Our starting design was a nanobody modelled against a largely helical face of an Anoxybacillus protein, annotated as an inhibitor of the KinA sporulation pathway (predicted exonuclease). The structures were computed, and every effect on binding comes from a calculation on the interface, not from an experiment.

The target: MVQLTNAQFEMVQQYAALLDTIEEGFEYIEESFMNYERTQGDEILADIFEAFSRINQTNVQLSHLFAEEQEIVKHLQLFAGVLEEAFKLDGKLDDANFKQQVIQQQLSPAFQAWKLSIQQALKKYMEQ

The starting nanobody, numbered sequentially along its chain: QVQLQESGGGLVQAGGSLRLSCAASGNIFRRNSFGWYRQAPGKEREFVAAIYLYGSTKYADSVKGRFTISRDNAKNTVYLQMNSLKPEDTAVYYCASILNDYWGQGTQVTVSS

In silico complex, binder last:
């Protein structure tokens, strides 16, 4: 079992909080397809894509930290599947129907499934 | 480009209360979760509390039952109500937007014995 410094523990906590926030962001975006009062869906999507870049950078750091924990490394690498779904939207964000379909049927479910798997794999490092 | 600004810190006696405020721009506020963090002298910054976009909350074990995080969407403001303060709560308290990692400048809380 890896021994975490206090800084590493806080990095894992902030990583988990970011993943929870992104999941709620997708909920907002999906609601915005049917609710005119939810007008910030495009901005939240852009923020999520920037957060994916930060997740990717943090996943490299976590892969080094947890190099001896093969289950954790495996699930960190599976984030690539979420990025593949996100890349379907590259150059296509002005196509509202396509964007809605990809987000609702592919990207959001892929993120949620990956989030549950990595948070379960990290569970013993997120508890005090 | 200040996106988040904390206020409400100060000196208080042990057992007392303070309410911290974090004013956010409306653009940042309505699409974000927020966290309060603190850093005591010579220590690493640590998580205190978070409030998520739809209002669910999480707390560090050391503050559960004493601190309450809340948000006022009409004022674009996140609050941290701190009750039953202890000397070990002495720190600079920071507000952060979780999705885009913006941080305020911090507000000092000092709890005297």
């Amino acid at each position: 079992m890896v021994q975490l410094t206090n800084a590493q523990f806080e990095m894992v906590q902030q990583y988990a909080a970011l993943l929870d926030t992104i999941e709620e962001g997708f909920e907002y975006i999906e609601e915005s397809f049917m609710n005119y009062e939810r007008t910030q869906g495009d901005e939240i999507l852009a923020d999520i894509f920037e957060a994916f870049s930060r997740i990717n950078q943090t996943n490299v750091q976590l892969s080094h930290l947890f190099a001896e924990e093969q289950e954790i490394v495996k699930h960190l690498q599976l984030f690539a599947g979420v990025l593949e779904e996100a890349f379907k939207l590259d150059g296509k964000l002005d196509d509202a129907n396509f964007k809605q379909q990809v987000i609702q049927q592919q990207l959001s479910p892929a993120f949620q499934a990956w989030k549950l798997s990595i948070q379960q794999a990290l569970k013993k490092y997120m508890e005090q | 480009q200040v996106q988040l600004q904390e206020s409400g810190g100060g000196l208080v006696q042990a057992g007392g209360s303070l309410r911290l405020s974090c004013a956010a721009s409306g653009n940042i506020f309505r699409r974000n979760s927020f966290g309060w963090y603190r850093q005591a002298p010579g220590k690493e910054r640590e998580f205190v509390a978070a409030i998520y976009l739809y209002g669910s909350t999480k707390y560090a074990d050391s503050v559960k039952g004493r601190f309450t995080i809340s948000r006022d969407n009409a004022k674009n403001t996140v609050y941290l109500q701190m009750n039953s303060l202890k000397p070990e709560d002495t720190a600079v308290y920071y507000c952060a937007s979780i999705l885009n990692d913006y941080w305020g400048q911090g507000t000092q809380v000092t709890v005297s014995s």

In CDR1, R31 formed a salt bridge with target D47, and S33 hydrogen-bonded to target T21. In CDR2, Y52, L53 and Y54 gathered around target E24, while K58 paired with target D20. In CDR3, I98 lay against target A17 and L18, and L99 and N100 met target D47. Framework residues Y37 and F47 reached target Q14 and E10. All the mutations that follow were in the binder.

The first trial combined N27R in CDR1 with Y52L in CDR2, and predicted binding went down sharply. N27 had made no lasting contact, whereas Y52 had rested against target D20 and E24. The variant could not be placed reliably on the target. Losing the broad aromatic ring is a plausible cause, but the two mutations were not separated.

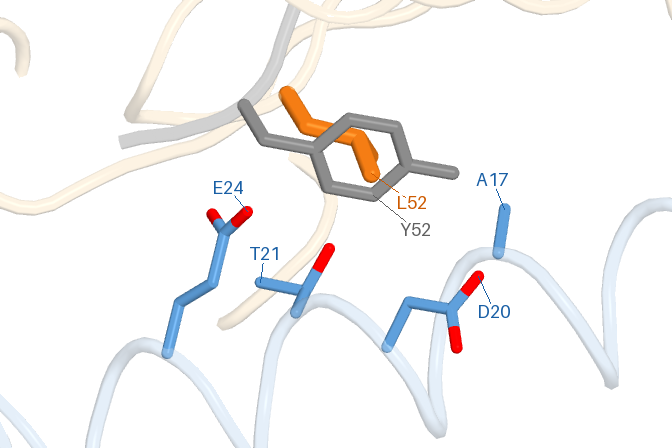
Y52L near target A17, D20, T21 and E24, with the old side chain in gray, the new one in orange and target residues in blue. The close-ups each come from a single predicted structure, whose polar contacts are dashed; only those that persist from model to model count as bonds in the text.

With R30S introduced into CDR1 in trial 2, the predicted affinity rose. The arginine had only grazed Q40, in a target loop, and the serine hydrogen-bonded to it. A short polar side chain may suit this spot better than a long, flexible, charged one. R30S was carried forward in the best design so far.

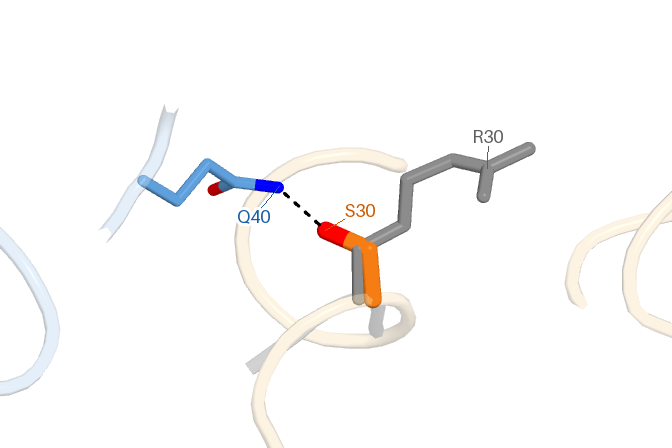
R30S beside target Q40.

Trial 3 changed the same position again, and in the S30N variant the modelled interaction was essentially preserved. Asparagine gave up the hydrogen bond and only brushed target Y28 and Q40. So that bond alone probably did not explain serine's advantage, and being rid of arginine may have mattered more. Serine stayed.

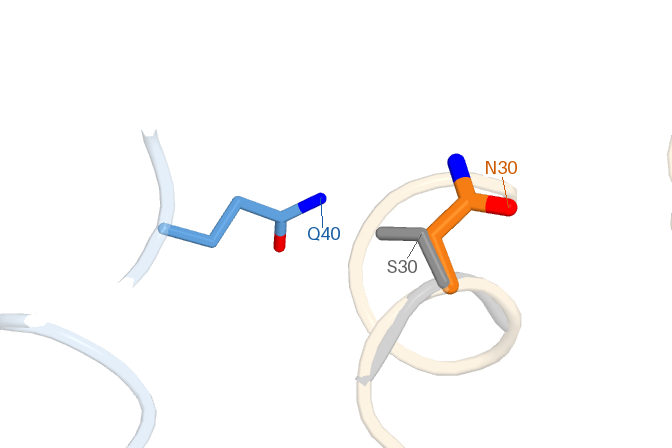
S30N beside target Q40.

When S56L was applied to CDR2 in trial 4, computed binding dropped steeply. The serine had been only marginally in contact with target E24, yet with leucine no dependable complex emerged. Perhaps a larger, greasy side chain crowded the acidic surface or disturbed the loop.

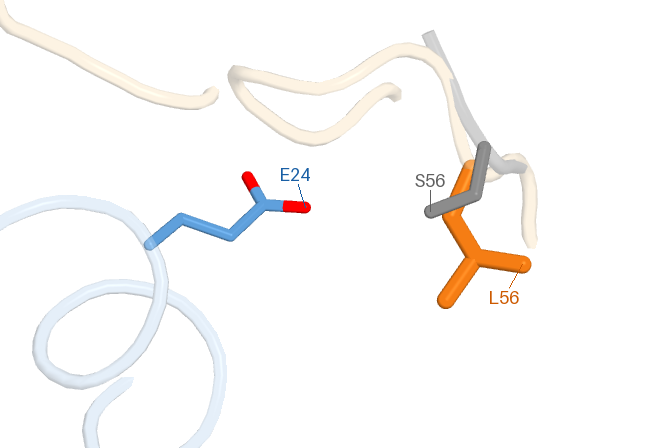
S56L near target E24, with the variant overlaid on the earlier design's pose.

Relative to the best design so far, Y54D with N100Y, in trial 5, made a much poorer predicted binder. Y54 had lain against target E24, E27 and R38, hydrogen-bonding to R38 and the backbone of Y28. N100 had hydrogen-bonded to target D47. The variant's placement was uncertain. An aspartate among glutamates could be repelled, and a tyrosine at 100 could be too bulky, but we cannot apportion the blame.

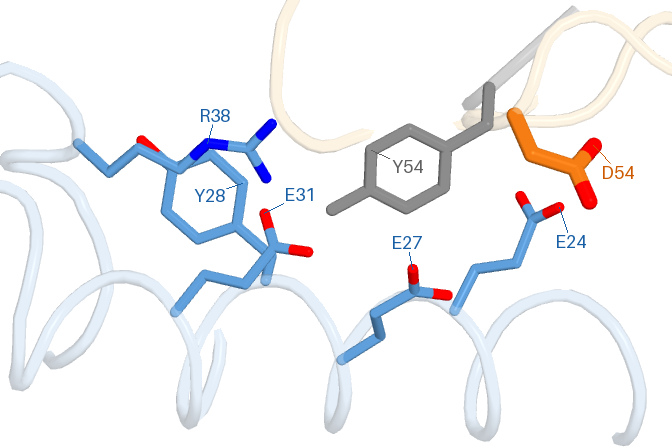
Y54D among target E24, E27, Y28, E31 and R38, with the variant overlaid on the earlier design's pose.

Trial 6 evaluated S33N in CDR1, which badly hurt predicted binding. Serine had sat against target T21 and hydrogen-bonded to it, and with asparagine the model settled on no trustworthy arrangement. Asparagine can form hydrogen bonds too, so the likelier problem was its extra size or different geometry.

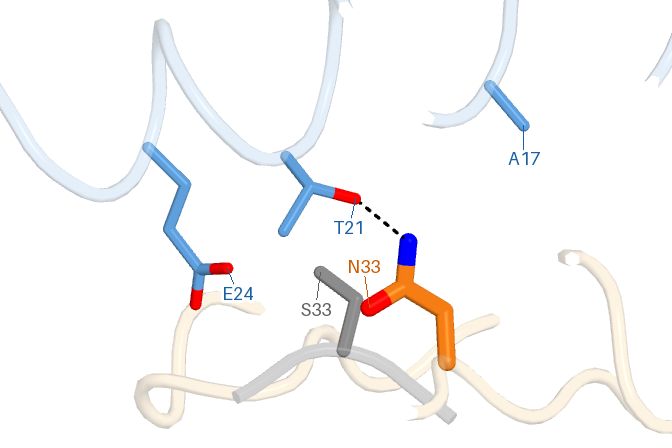
S33N with target A17, T21 and E24.

What happened with L53F and Y54F together, in trial 7, was that predicted binding went down. L53 had touched target E24 and Y28, with a backbone hydrogen bond to E24, and Y54 had bonded to target Y28 and R38. The nanobody now sat differently: F53 met target T21 and D47, and F54 met D47, E50, A51 and R54. Either the missing hydroxyl at 54 or the added ring at 53 could have dislodged the loop.

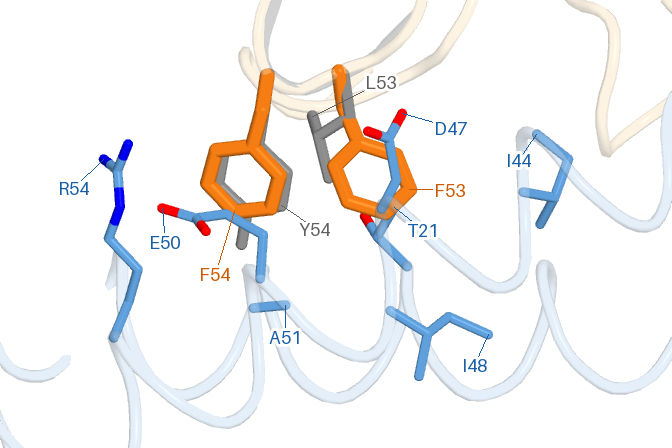
Y54F and L53F with target T21, I44, D47, I48, E50, A51 and R54, the earlier binder overlaid on the variant's pose.

With N100D introduced into CDR3 in trial 8, the computed affinity fell a long way. The hydrogen bond from N100 to target D47 gave way to a complex too uncertain to interpret. Aspartate is about the size of asparagine, but it lacks the amide donor and carries a negative charge, so repulsion from D47 is the natural inference.

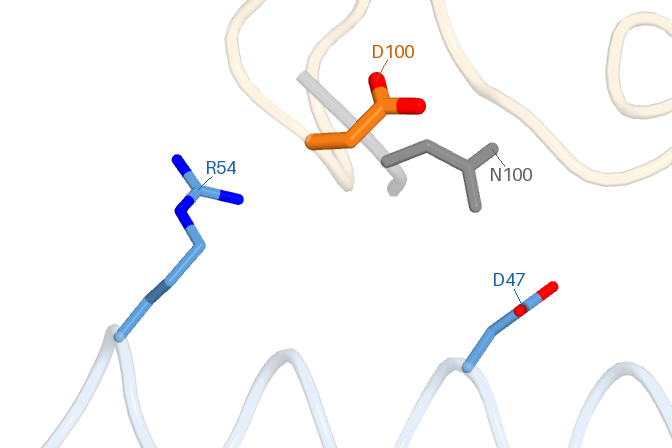
N100D with target D47 and R54.

In the S56F variant of trial 9, the modelled interaction was greatly weakened. Again a serine that just skimmed target E24 was replaced, and again no credible binding arrangement resulted. Leucine and phenylalanine together suggest that this position has little tolerance for hydrophobic bulk, however little it touches.

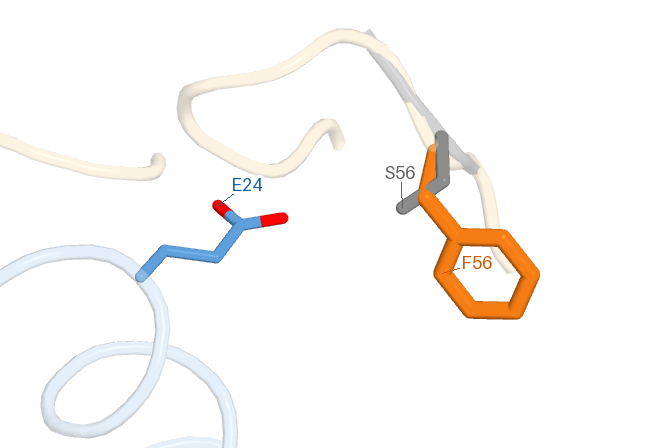
S56F near target E24, with the variant overlaid on the earlier design's pose.

When L53M and N100T were applied in trial 10, predicted binding went up. Methionine kept leucine's contacts with target E24 and Y28, including the backbone hydrogen bond. Threonine rested against target D47 instead of hydrogen-bonding to it, and binder R31 gained a hydrogen bond to target Q40. These modest changes may have let the loops settle more comfortably, though neither can be credited alone. Both joined R30S in the best design so far.

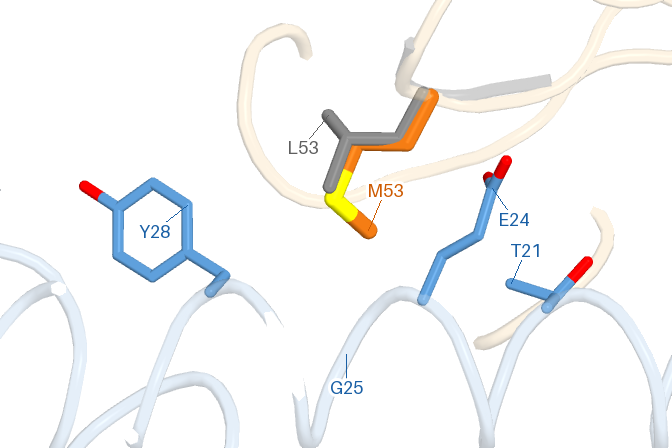
L53M with target T21, E24, G25 and Y28.

Against that design, M53P in trial 11 made a far poorer predicted binder. Methionine had lain against target E24 and Y28 and bonded to E24 through its backbone, while the proline variant had no well-defined placement. Proline restricts the backbone and has no amide hydrogen to donate, either of which could have spoiled that fit.

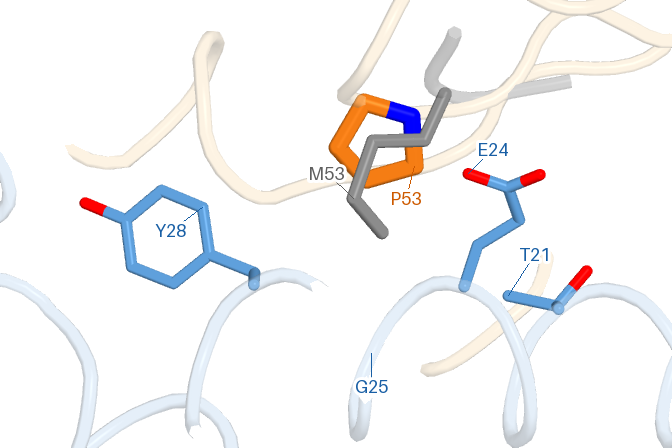
M53P with target T21, E24, G25 and Y28.

Trial 12 evaluated R31K with K58Y, which severely hurt computed binding. Lysine at 31 kept the salt bridge to target D47 and the contact with I44, but lost arginine's hydrogen bond to Q40 and its contact with E43. K58 by now had no persistent partner, and tyrosine found none. Arginine's broad guanidinium group may do more here than supply charge, although K58Y could also have contributed.

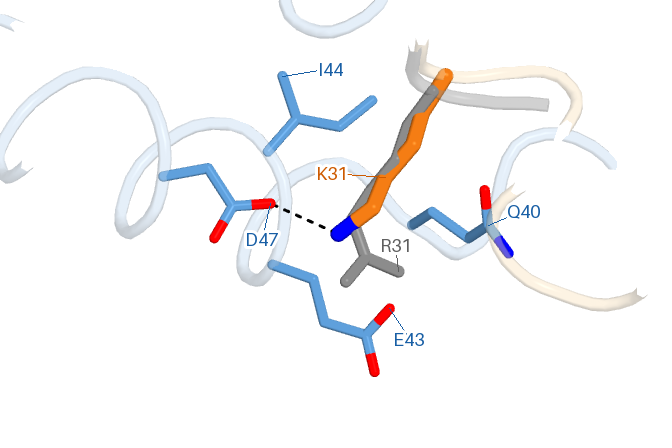
R31K with target Q40, E43, I44 and D47.

What happened with F29V in CDR1, in trial 13, was that predicted binding went up substantially. Neither phenylalanine nor valine made a sustained contact with the target, and the one contact gained was elsewhere, between binder D101 and target R54. The local contacts do not explain this result, though the smaller side chain may have altered how the loops sat. F29V was added to the best design so far.

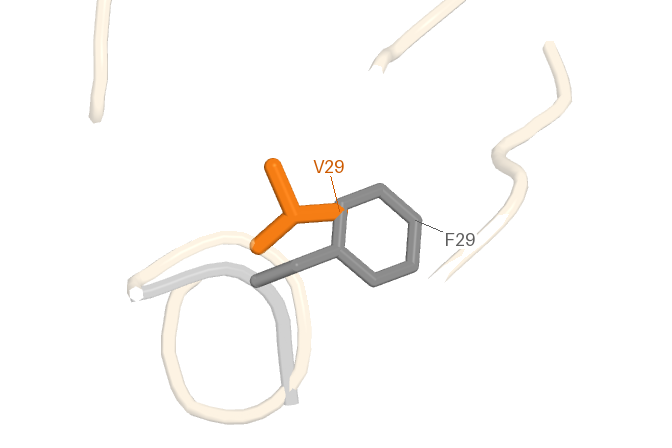
F29V, with no target residue close enough to be drawn.

With T100W introduced in trial 14, the modelled affinity fell steeply. Threonine had fitted against target D47, and the tryptophan variant could not be positioned with any certainty. The large ring probably did not fit where the compact asparagine and threonine had.

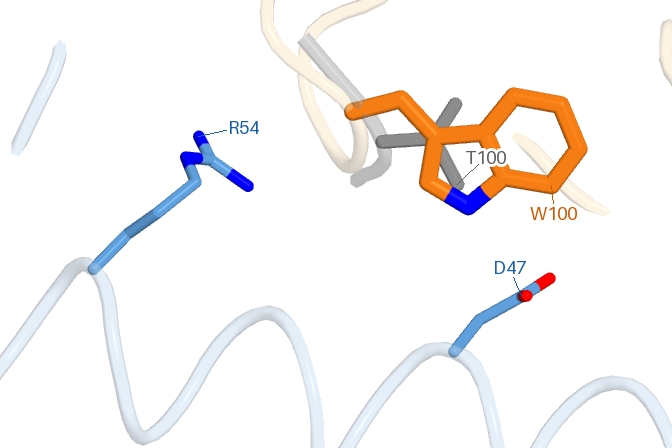
T100W with target D47 and R54.

In the L99V variant of trial 15, the predicted interaction was much weakened. This CDR3 leucine had contacted target T21, D47 and I48, with a backbone hydrogen bond to R54, so it spanned both helical stretches of the site. Valine yielded no reliable complex. It is also hydrophobic, but it is shorter and branches next to the backbone, so it may have failed to fill that space.

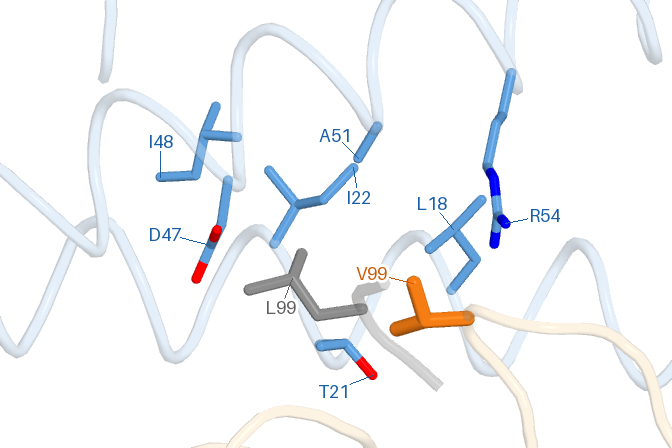
L99V among target L18, T21, I22, D47, I48, A51 and R54.

When M53Y and Y54K were applied in trial 16, computed binding went far down. Y53 kept the backbone bond to target E24, touched Y28 instead of G25 and added a hydrogen bond to R38. K54 made a salt bridge with target E27 and a backbone bond to E24, and binder I98 gained one to target R54. But Y54's hydrogen bonds to target E31, R38 and the Y28 backbone were gone. The new bonds apparently could not make up for that loss, or the ring at 53 carried its own cost.

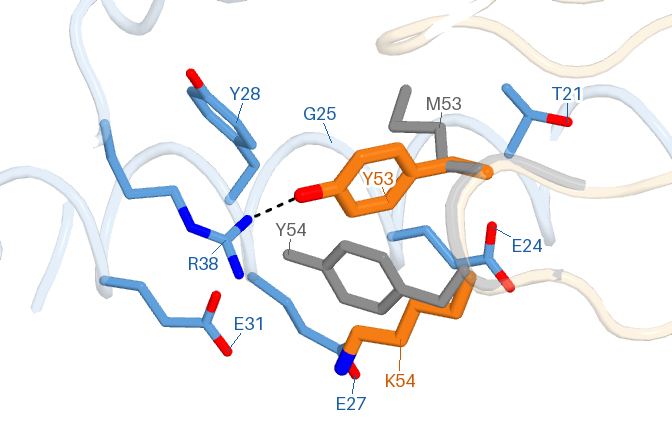
Y54K and M53Y with target T21, E24, G25, E27, Y28, E31 and R38.

Relative to the best design so far, M53K in trial 17 made a much poorer predicted binder. Methionine had nestled against target E24 and G25, and the lysine variant's position was left in doubt. A positive charge might seem to suit a glutamate neighbor, but a side chain lying close against the helix may pay too much to shed its water.

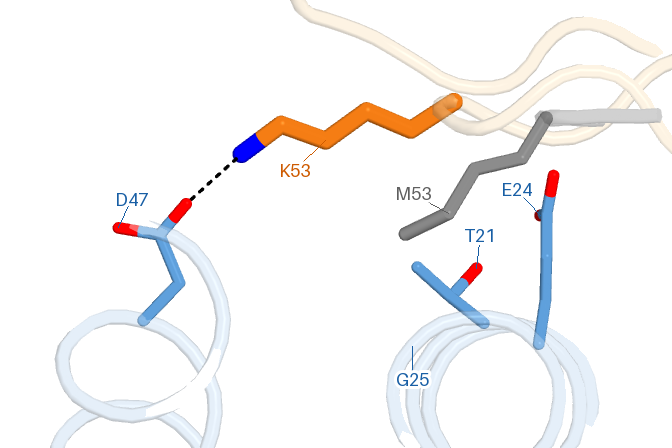
M53K with target T21, E24, G25 and D47.

Trial 18 evaluated Y52L with T100D, which greatly hurt predicted binding. Y52 had been resting on target A17 and D20, and T100 on D47, and the variant gave no convincing complex. Aspartate at 100 had already fared badly alone, so it may account for this result, leaving the cost of Y52L itself unknown.

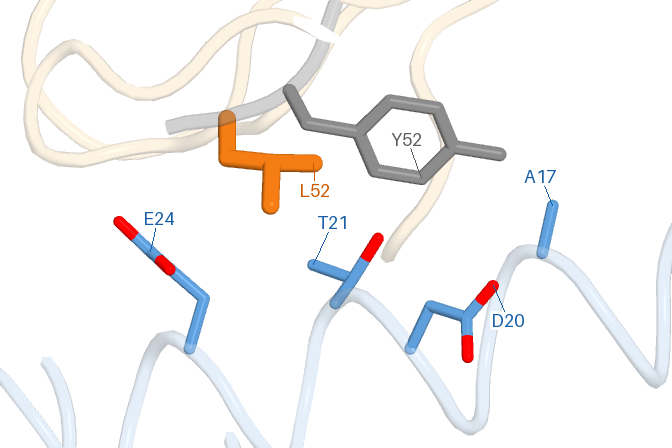
Y52L with target A17, D20, T21 and E24.

The best design overall was therefore the one from trial 13, carrying F29V, R30S, L53M and N100T. Its interface was modelled with confidence, and it was predicted to bind far better than the starting nanobody.

Its sequence: QVQLQESGGGLVQAGGSLRLSCAASGNIVSRNSFGWYRQAPGKEREFVAAIYMYGSTKYADSVKGRFTISRDNAKNTVYLQMNSLKPEDTAVYYCASILTDYWGQGTQVTVSS

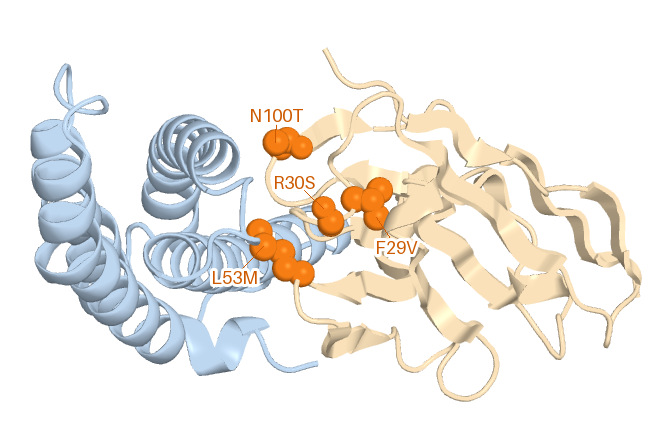
The whole final complex, with the target in pale blue, the binder in pale orange and the side chains that differ from the start as orange spheres.

So what does this target want from a binder? At the center, the predictions favored a small serine at binder position 33 against target T21, and the full reach of leucine at 99 toward target T21, D47 and I48. Around target D47, they favored arginine at 31 and a compact, neutral residue at 100. Along the target helix from A17 to E31, they favored tyrosine at 52, a nonaromatic hydrophobic side chain at 53, and tyrosine at 54 with its several hydrogen bonds, although the evidence for 31, 52 and 54 came only from paired mutations. Binder Y37, F47 and I98 also contacted the target but were never varied. In CDR1, serine or asparagine suited position 30, and valine was preferred to phenylalanine at 29 without any steady target contact.

The predictions argued against negative charge or a large ring at 100, proline or lysine at 53, hydrophobic bulk at 56, asparagine at 33 and valine at 99. Acidic as this surface is, they rewarded a close fit of shape more than added positive charge.